# Designing a minibinder against the ATP synthase epsilon chain

The target was a bacterial epsilon chain, a small subunit of the central stalk of ATP synthase. The binder was a 68-residue miniprotein that met it with two helices. All structures and outcomes described here were computed, and none was checked by experiment.

Target sequence: MTKYSITMLKLKVVTPDAIIVDEIVDSISLPTESGMITVLNKHVPLVATIKSGEMTVRKGEAGIGYAVYKGLVNVRPHIKGLTEVVVLLESSEKVDQLDEEIAQAALTRAEEMQNEKEEELEFGATESIIERELNRIKIARKYKR

Starting binder sequence: NKKIVLEIFIENFSLTIDDFNEARKKAKKDDDDDDEEEEEEKEEEKDFDYFLKNMAKYIAKYKKKILQ

Co-folded model of the target and the binder:
């Protein structure tokens, strides 16, 4: 029983209306409530919430980044020798599809809404939008350089 | 096939809930331990349950849209 030079996990990344990833990969990195984690084969069982940030899926020498902002990760033990990772997202955007100009405009609009309601701070909804758009800008700039 | 994608999402969402609940059950099965440890687990459980309820509401709305 020889392990080839492959350390693999079965990854499913899904939203309610799309399958983003459904393949065997080497690793996935996720922004969680406890910080950035990287899941490899033989990772312990885990259920965690996903925060706003960048998710990276690595297969071979390639890494594909995604902007994510809300979801769950479920790391399941070996069923047939591979760790299974299920990532459930509200939405996800591939990094090469991000548009900095659109994200900046959305950010400006959200900031205007927040300033109009300074007497009673409606954090939660507005802060979520601002956090998401700031994340999109940061990631878009990172990959344009 | 959007119905198939939604079914895959719901199936995995349900499995995630089951896994979380199974981990919680194993922690509680040991014996009549100190309530202090149980309170910390309850706080984490409440945060997780709150998030799951929001996702369940979203899934229900989306499922209704597709089946209509």
């Amino acid at each position: 029983m020889t392990k080839y030079s492959i350390t693999m996990l079965k990854l499913k990344v899904v939203t309610p209306d799309a399958i983003i990833v459904d393949e065997i990969v080497d690793s996935i990195s996720l922004p969680t409530e406890s910080g950035m984690i990287t899941v490899l084969n033989k990772h312990v069982p885990l259920v965690a919430t996903i925060k706003s940030g960048e998710m990276t899926v690595r297969k071979g020498e390639a890494g594909i980044g995604y902007a994510v902002y809300k979801g769950l990760v479920n790391v399941r033990p070996h069923i047939k020798g591979l760790t299974e990772v299920v990532v459930l997202l509200e939405s996800s955007e591939k990094v090469d599809q991000l548009d900095e100009e659109i994200a900046q405009a959305a950010l400006t609009r959200a900031e205007e809404m927040q300033n109009e309601k300074e007497e009673e701070l409606e954090f939660g909804a507005t802060e979520s939008i601002i956090e998401r758009e700031l994340n999109r800008i940061k990631i878009a700039r990172k990959y344009k350089r | 096939n959007k119905k198939i994608v939604l079914e895959i999402f719901i199936e995995n969402f349900s499995l995630t809930i089951d896994d979380f609940n199974e981990a919680r059950k194993k922690a509680k099965k040991d014996d009549d331990d100190d309530d202090e440890e149980e309170e910390e687990e309850k706080e984490e459980e409440k945060d997780f349950d709150y998030f799951l309820k929001n996702m369940a509401k979203y899934i229900a709305k989306y499922k209704k849209k597709i089946l209509q």

The site lay mainly on the target's β-strands, where V14, V47, L72, V86 and L88 formed a hydrophobic surface. The P16–D17 loop bordered it in one direction, polar N74 and R76 in another, and E33, T49, K70 and E90 lay around the rim. In the starting model, the binder's first helix ran from V5, near the loop, to D19, which paired with target R76. Its second helix contributed F48, F51, M55, Y58 and Y62.

Each trial applied one or more substitutions to the running best, and only a predicted improvement was carried forward. All substitutions refer to the binder.

## The hydrophobic surface and its rim

Trial 1 made the substitutions F9P/F20H/Y62D, and against the running best the variant lost on predicted affinity. Binder F9 had rested on target V14, T15, P16 and L88, Y62 had covered P16 and D17, and F20 had only grazed V47. The variant could not be placed reliably on the target, so its contacts were unknown. Proline may have disrupted the first helix while removing a well-seated ring, and aspartate may have been repelled by target D17.

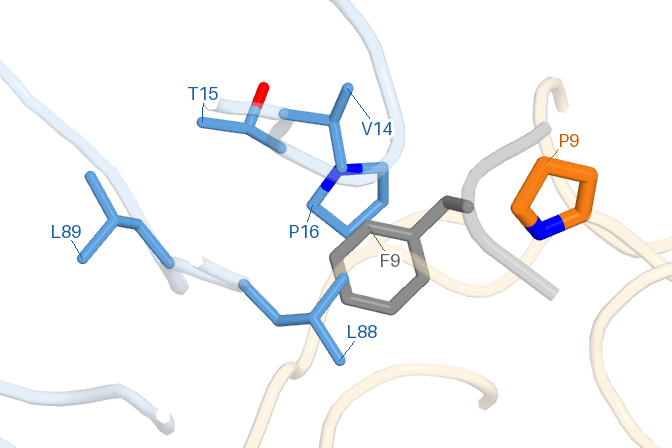
F9P beside target V14, T15, P16, L88 and L89, with the variant laid onto the earlier pose and, as in all close-ups, the old side chain gray, the new one orange and target residues blue. The close-ups each come from a single predicted structure, whose polar contacts are dashed; the text counts only contacts that most of the models share.

In trial 2, adding N12L/E22K/F51Q was predicted to tighten binding. Binder N12 had touched only target V86, whereas leucine reached V14 as well, plausibly a better match for these nonpolar side chains. In the second helix, F51 had lain against target G71 and L72; glutamine instead met the polar T49, and binder M55 picked up G71. Binder L15 also gained contact with target R76, while position 22 stayed clear of the target. No single substitution could be credited, and all three entered the running best.

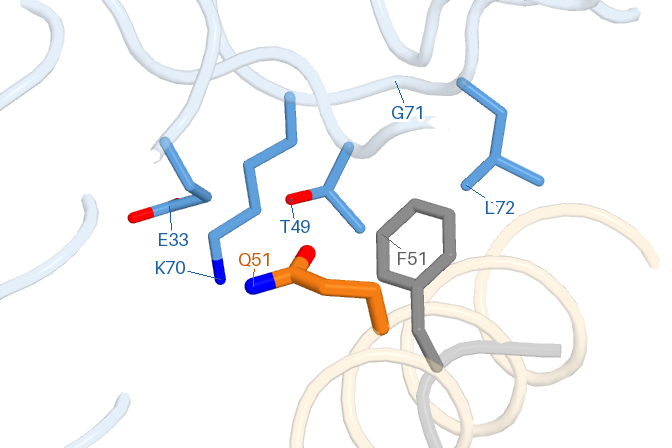
F51Q with target E33, T49, K70, G71 and L72.

Trial 3, F9M/D47Y/M55A, came out far behind the running best in the predictions. It replaced the ring over target V14–P16 and L88 with a flexible chain, and cut back binder M55, which had covered G71 and L88. Binder D47 had merely brushed target E33 and T49. No dependable complex emerged, possibly because both helices had lost packing around L88 at once.

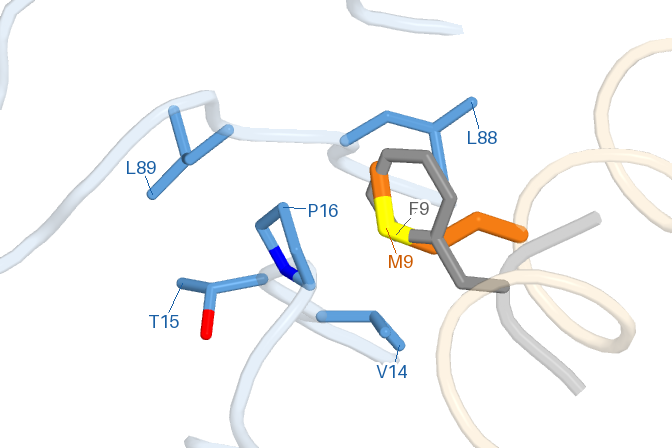
F9M with target V14, T15, P16, L88 and L89.

Trial 4 examined D19Q alone, and the computed verdict was neutral. The binder's aspartate had formed a hydrogen bond with target N74 and a salt bridge with R76. Glutamine kept the bond to N74 and exchanged the salt bridge for contact with V47 and a hydrogen bond to the V75 backbone. Elsewhere, binder D47 gained a hydrogen bond to target T49, and binder L15 left R76. These changes apparently balanced, suggesting that the position did not strictly need a charge. D19 was retained.

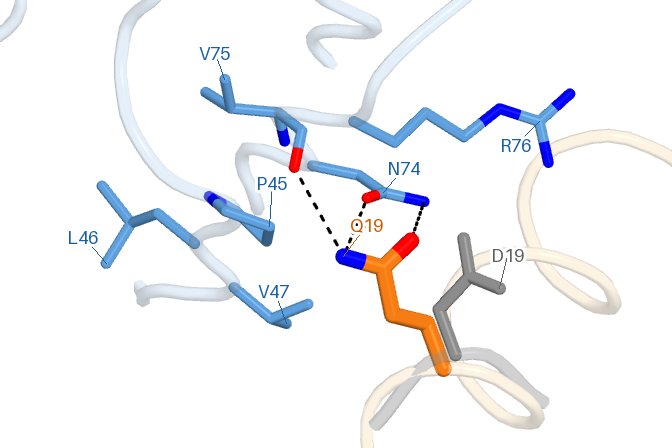
D19Q with target P45, L46, V47, N74, V75 and R76.

## The first helix, from the loop to the polar edge

In trial 5, the modelled binding of L6T/F9A/F13H fell far short of the running best. Binder L6 had touched target P16, F9 had spanned V14–P16 and L88, and F13 had covered L72 and L88. Each became smaller or more polar, and the model found no convincing placement. Thinning three successive turns of the helix probably left too little hydrophobic surface to hold it.

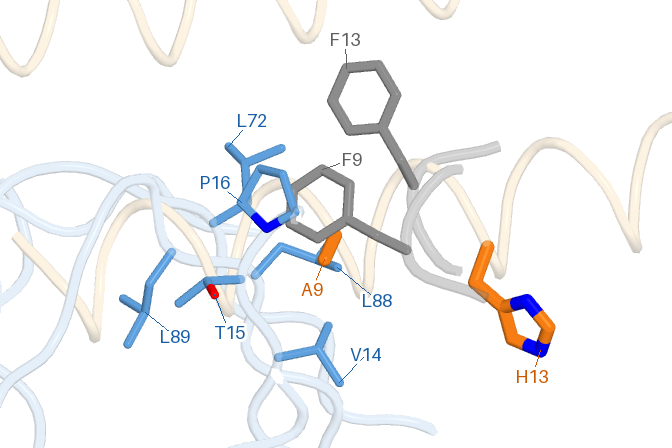
F9A and F13H with target V14, T15, P16, L72, L88 and L89, the variant laid onto the earlier pose.

Trial 6 introduced V5I/F9M/L15F, which lost heavily on predicted affinity. Binder V5 had lain along target D17, A18 and I19, and binder L15 against R76. All three replacements were hydrophobic, yet the binding mode became uncertain. As F9M was shared with trial 3, methionine may have been a poor stand-in for the flat ring, although the bulkier residues at positions 5 and 15 could also have interfered.

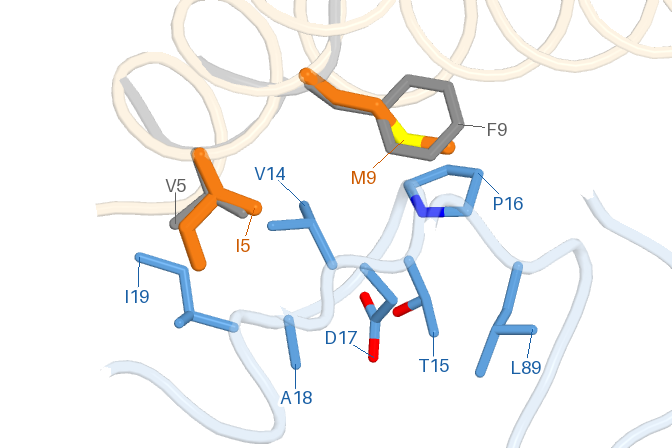
V5I and F9M with target V14, T15, P16, D17, A18, I19 and L89.

## Polar contacts around the site

In trial 7, Y58N was expected to make no real difference to binding. The binder's tyrosine had leaned on target E90, which the shorter asparagine scarcely reached. That contact evidently contributed little in this design, and Y58 stayed.

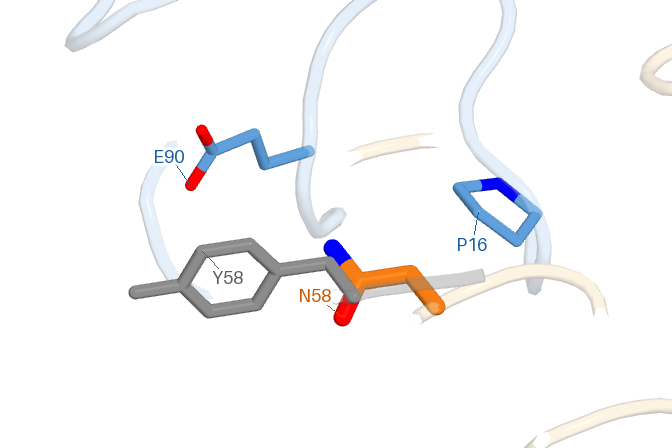
Y58N with target P16 and E90.

Trial 8, T16Q, was predicted to bind less well than the running best. Binder T16 had sat against target N74 and formed a hydrogen bond with it; with glutamine, no trustworthy pose was obtained. Because this substitution stood alone, the loss could be assigned to it. Glutamine can also form hydrogen bonds, so the likely difficulty was fitting its longer chain where the helix ran close to the strands.

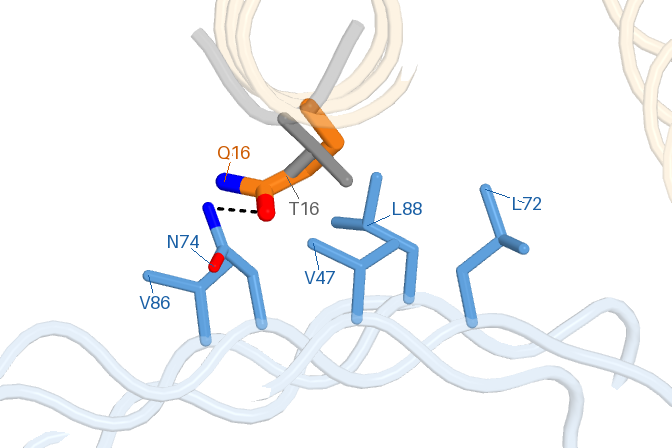
T16Q with target V47, L72, N74, V86 and L88.

## Side chains over the target's strands

For F9H/F20I/F48W in trial 9, the computed result was a large loss. Besides F9 in its place by target P16 and L88, the edit replaced binder F20, on target V47, and binder F48, across V47, T49 and L72. The variant's position could not be established. Histidine may have been too polar for the first site, or tryptophan too large for the last.

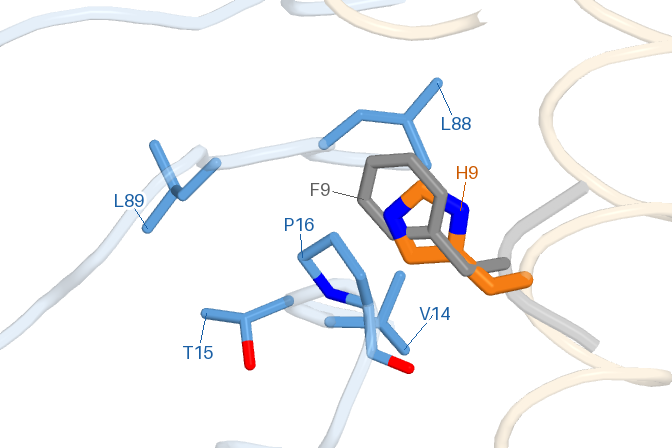
F9H with target V14, T15, P16, L88 and L89.

In trial 10, the predicted binding of F9Y/D35P outperformed the running best. Tyrosine preserved the ring's contacts with target V14, T15, P16 and L88 and added a hydrogen bond to the backbone of L89. Binder T16 also gained contact with target L72. Position 35 had no lasting contact before or after, making tyrosine the likelier cause, though an effect of proline on the binder's shape could not be excluded. Unlike the earlier replacements at position 9, tyrosine kept the six-membered ring, and its hydroxyl had a partner. Both substitutions were carried forward.

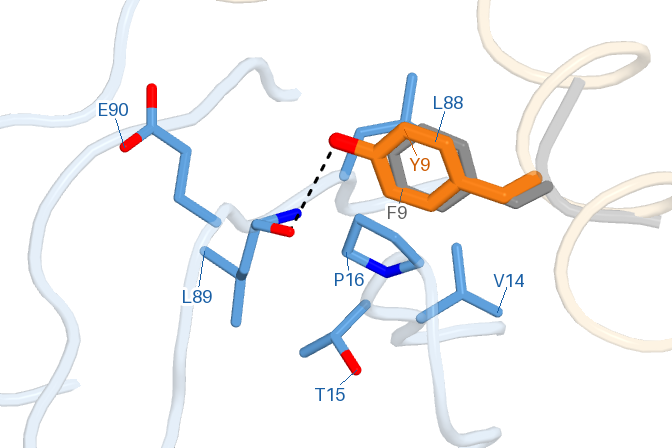
F9Y with target V14, T15, P16, L88, L89 and E90.

Against this running best, trial 11's L12N/D19V/F48Y was far weaker in predicted affinity. It removed the leucine covering target V14 and V86, and the carboxylate that engaged N74 and R76. It also added a hydroxyl to the ring lying over target V47, A48, T49 and L72. No reliable complex was modelled. Valine could not offer the hydrogen bonds that glutamine had made at position 19, but any of the three changes might have contributed.

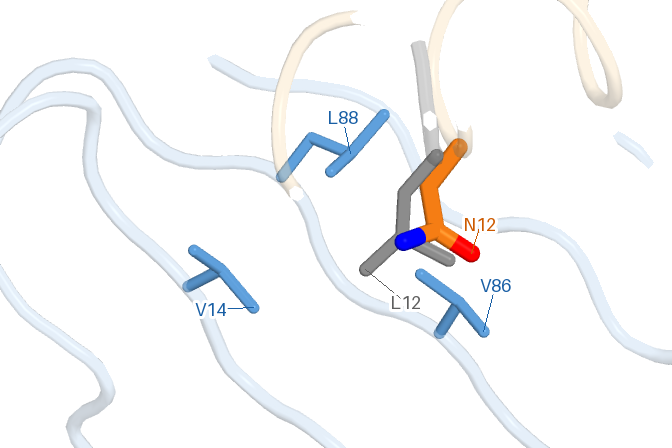
L12N with target V14, V86 and L88.

In trial 12, F20I alone was predicted to leave binding about the same. Isoleucine touched target V47 as phenylalanine had. Binder T16 gained contact with V47, while binder D19 lost its packing against target N74 and Y62 its contact with D17. An aliphatic residue thus seemed adequate here, which pointed to the other substitutions as the trouble in trial 9. F20 was kept.

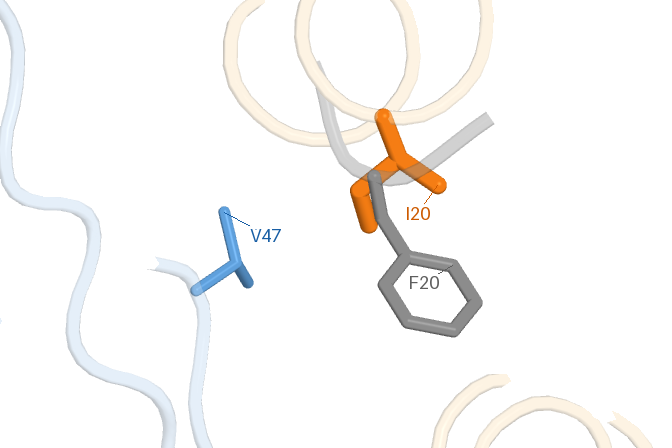
F20I with target V47.

Trial 13, D47K, came out level with the running best in the calculation. Binder D47 had been near the like-charged target E33, so a lysine might have formed a salt bridge, but it made no persistent contact. The repulsion was presumably weak at this rim position, and D47 remained.

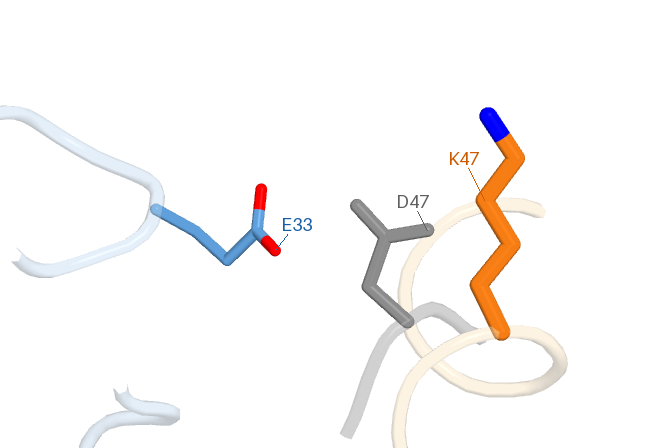
D47K with target E33.

Trial 14 made the single substitution F13L, and the computed gain was large. The binder's phenylalanine had touched target L72 and L88, whereas leucine touched only L88. Binder T16 shifted from target L72 to V47, Q51 gained G71, and Y58 gained S91; binder D19 and F48 lost packing against N74 and T49, respectively. These exchanges did not by themselves explain so large a change. One interpretation was that leucine remained hydrophobic while taking up less room, letting both helices settle more favorably. F13L joined the running best.

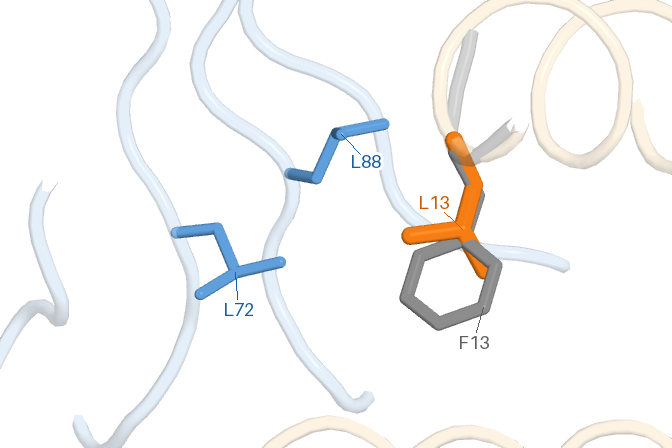
F13L with target L72 and L88.

## The second helix and its neighbors

In trial 15, the modelled binding of E44L/N54W/K65R underperformed the running best. Positions 44 and 65 remained away from the target. Binder N54 had only skimmed target E90, while tryptophan formed a hydrogen bond to it and reached K70, F123, A125 and S128. However, binder T16 lost contact with target L88, Q51 lost its hydrogen bond to E90, and Y58 left S91. The new peripheral contacts may have come at the expense of the existing fit.

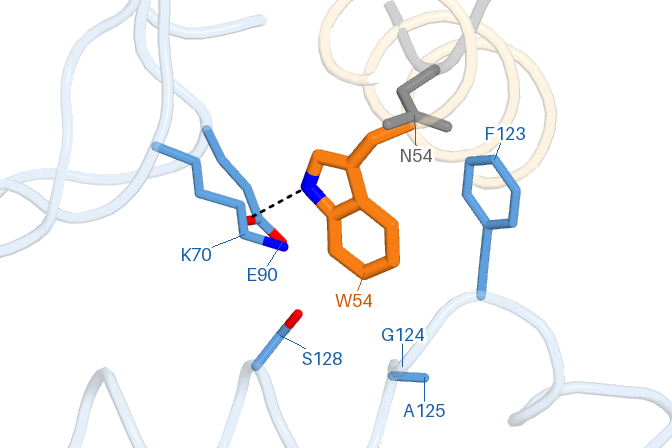
N54W with target K70, E90, F123, G124, A125 and S128.

Trial 16's L15I/R24L/M55L lost by a wide margin on predicted affinity. Isoleucine at position 15 still touched target R76, and position 24 made no stable contact. Binder M55 had covered target L72 and L88, but leucine lay over V47, T49 and L72 instead. The same binder T16, Q51 and Y58 contacts disappeared as in trial 15. This suggested a shifted binder, perhaps because branched leucine could not reproduce methionine's reach to L88.

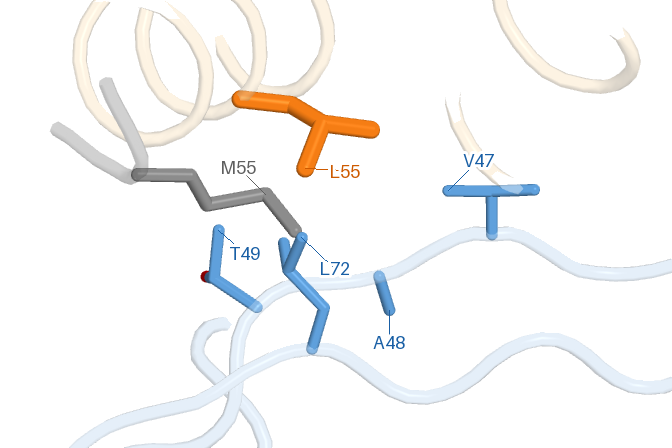
M55L with target V47, A48, T49 and L72, the old binder laid onto the new pose.

## The P16 loop and the length of the first helix

In trial 17, adding L6F/Y62K was expected to weaken binding. Phenylalanine kept leucine's contact with target P16. Lysine also stayed on P16 and formed salt bridges with target D17 and E93, where tyrosine had simply rested against the loop. Binder V5 gained target I19, but Y58 lost P16. Exposed salt bridges often yield little because they compete with water, and these may not have repaid the loss of aromatic packing around the proline. The role of L6F was not separated.

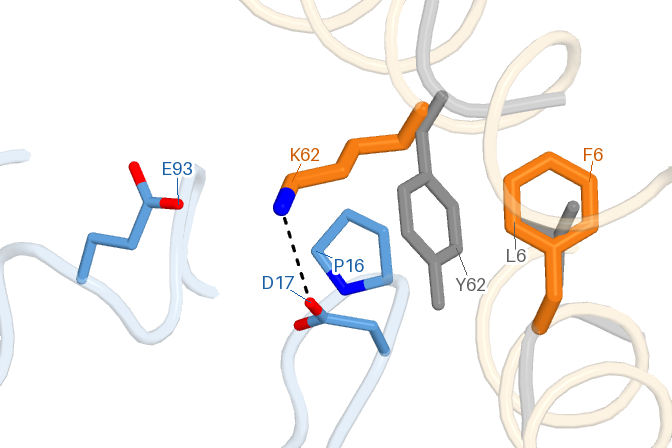
Y62K and L6F with target P16, D17 and E93.

Trial 18, Y9W/L13V/D19P, was predicted to fall far behind the running best, and its pose could not be determined with confidence. Tryptophan enlarged the ring by target V14–P16 and removed the hydroxyl available to the L89 backbone. Valine shortened the side chain on L88. Proline abolished the polar link to N74 and R76 and may have bent the helix. Each was a plausible cause.

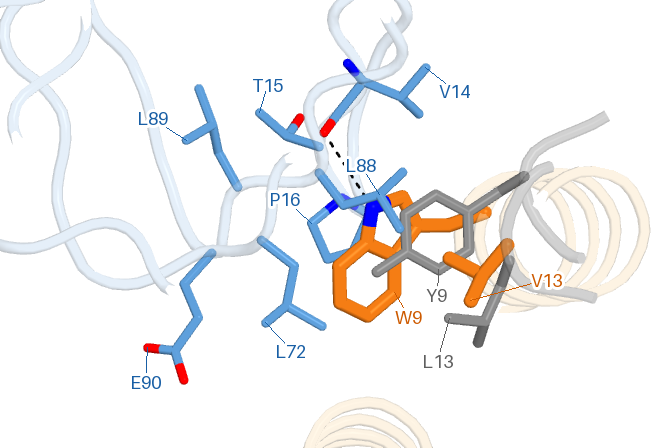
Y9W and L13V with target V14, T15, P16, L72, L88, L89 and E90.

## The resulting interface

The best design overall came from trial 14 and carried F9Y/N12L/F13L/E22K/D35P/F51Q. It was predicted to bind far better than the starting design, with a confidently modelled interface.

Final binder sequence: NKKIVLEIYIELLSLTIDDFNKARKKAKKDDDDDPEEEEEEKEEEKDFDYQLKNMAKYIAKYKKKILQ

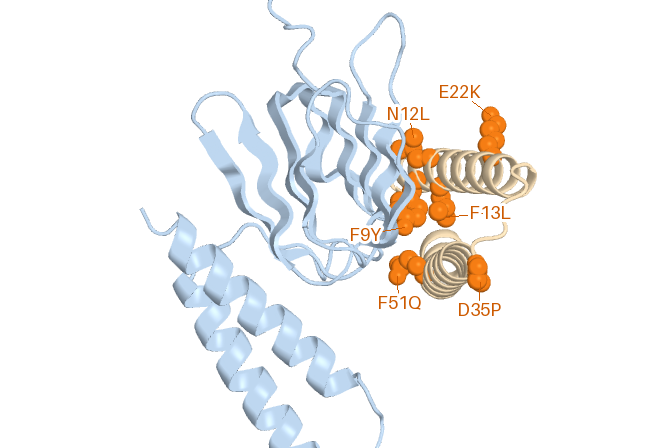
The whole final complex, with the target pale blue, the binder pale orange and side chains that differ from the start shown as orange spheres.

The predictions favored a closely fitted hydrophobic face on the first helix. At binder position 9, this meant a six-membered aromatic ring over target V14–P16 and L88, preferably tyrosine with its bond to the L89 backbone. Leucine suited position 12, over V14 and V86, and had its strongest support at position 13, on L88. Position 16 favored compact threonine beside target N74. Position 19 accepted aspartate or glutamine as a hydrogen-bonding partner for N74, and position 20 accepted either hydrophobic residue seen on V47.

On the second helix, the favored design placed binder F48 over target V47 and L72, Q51 at the polar rim by T49 and E90, M55 across L72 and L88, and Y58 and Y62 around P16. Evidence for these came mostly from combined substitutions, and positions 47 and 58 had each tolerated a single change.

The predictions argued against glutamine at position 16 and, less directly, against proline in the first helix's binding face, residues other than phenylalanine or tyrosine at position 9, and replacing M55. They also gave no reward to the variants that added bulk or salt bridges at the rim while losing established contacts.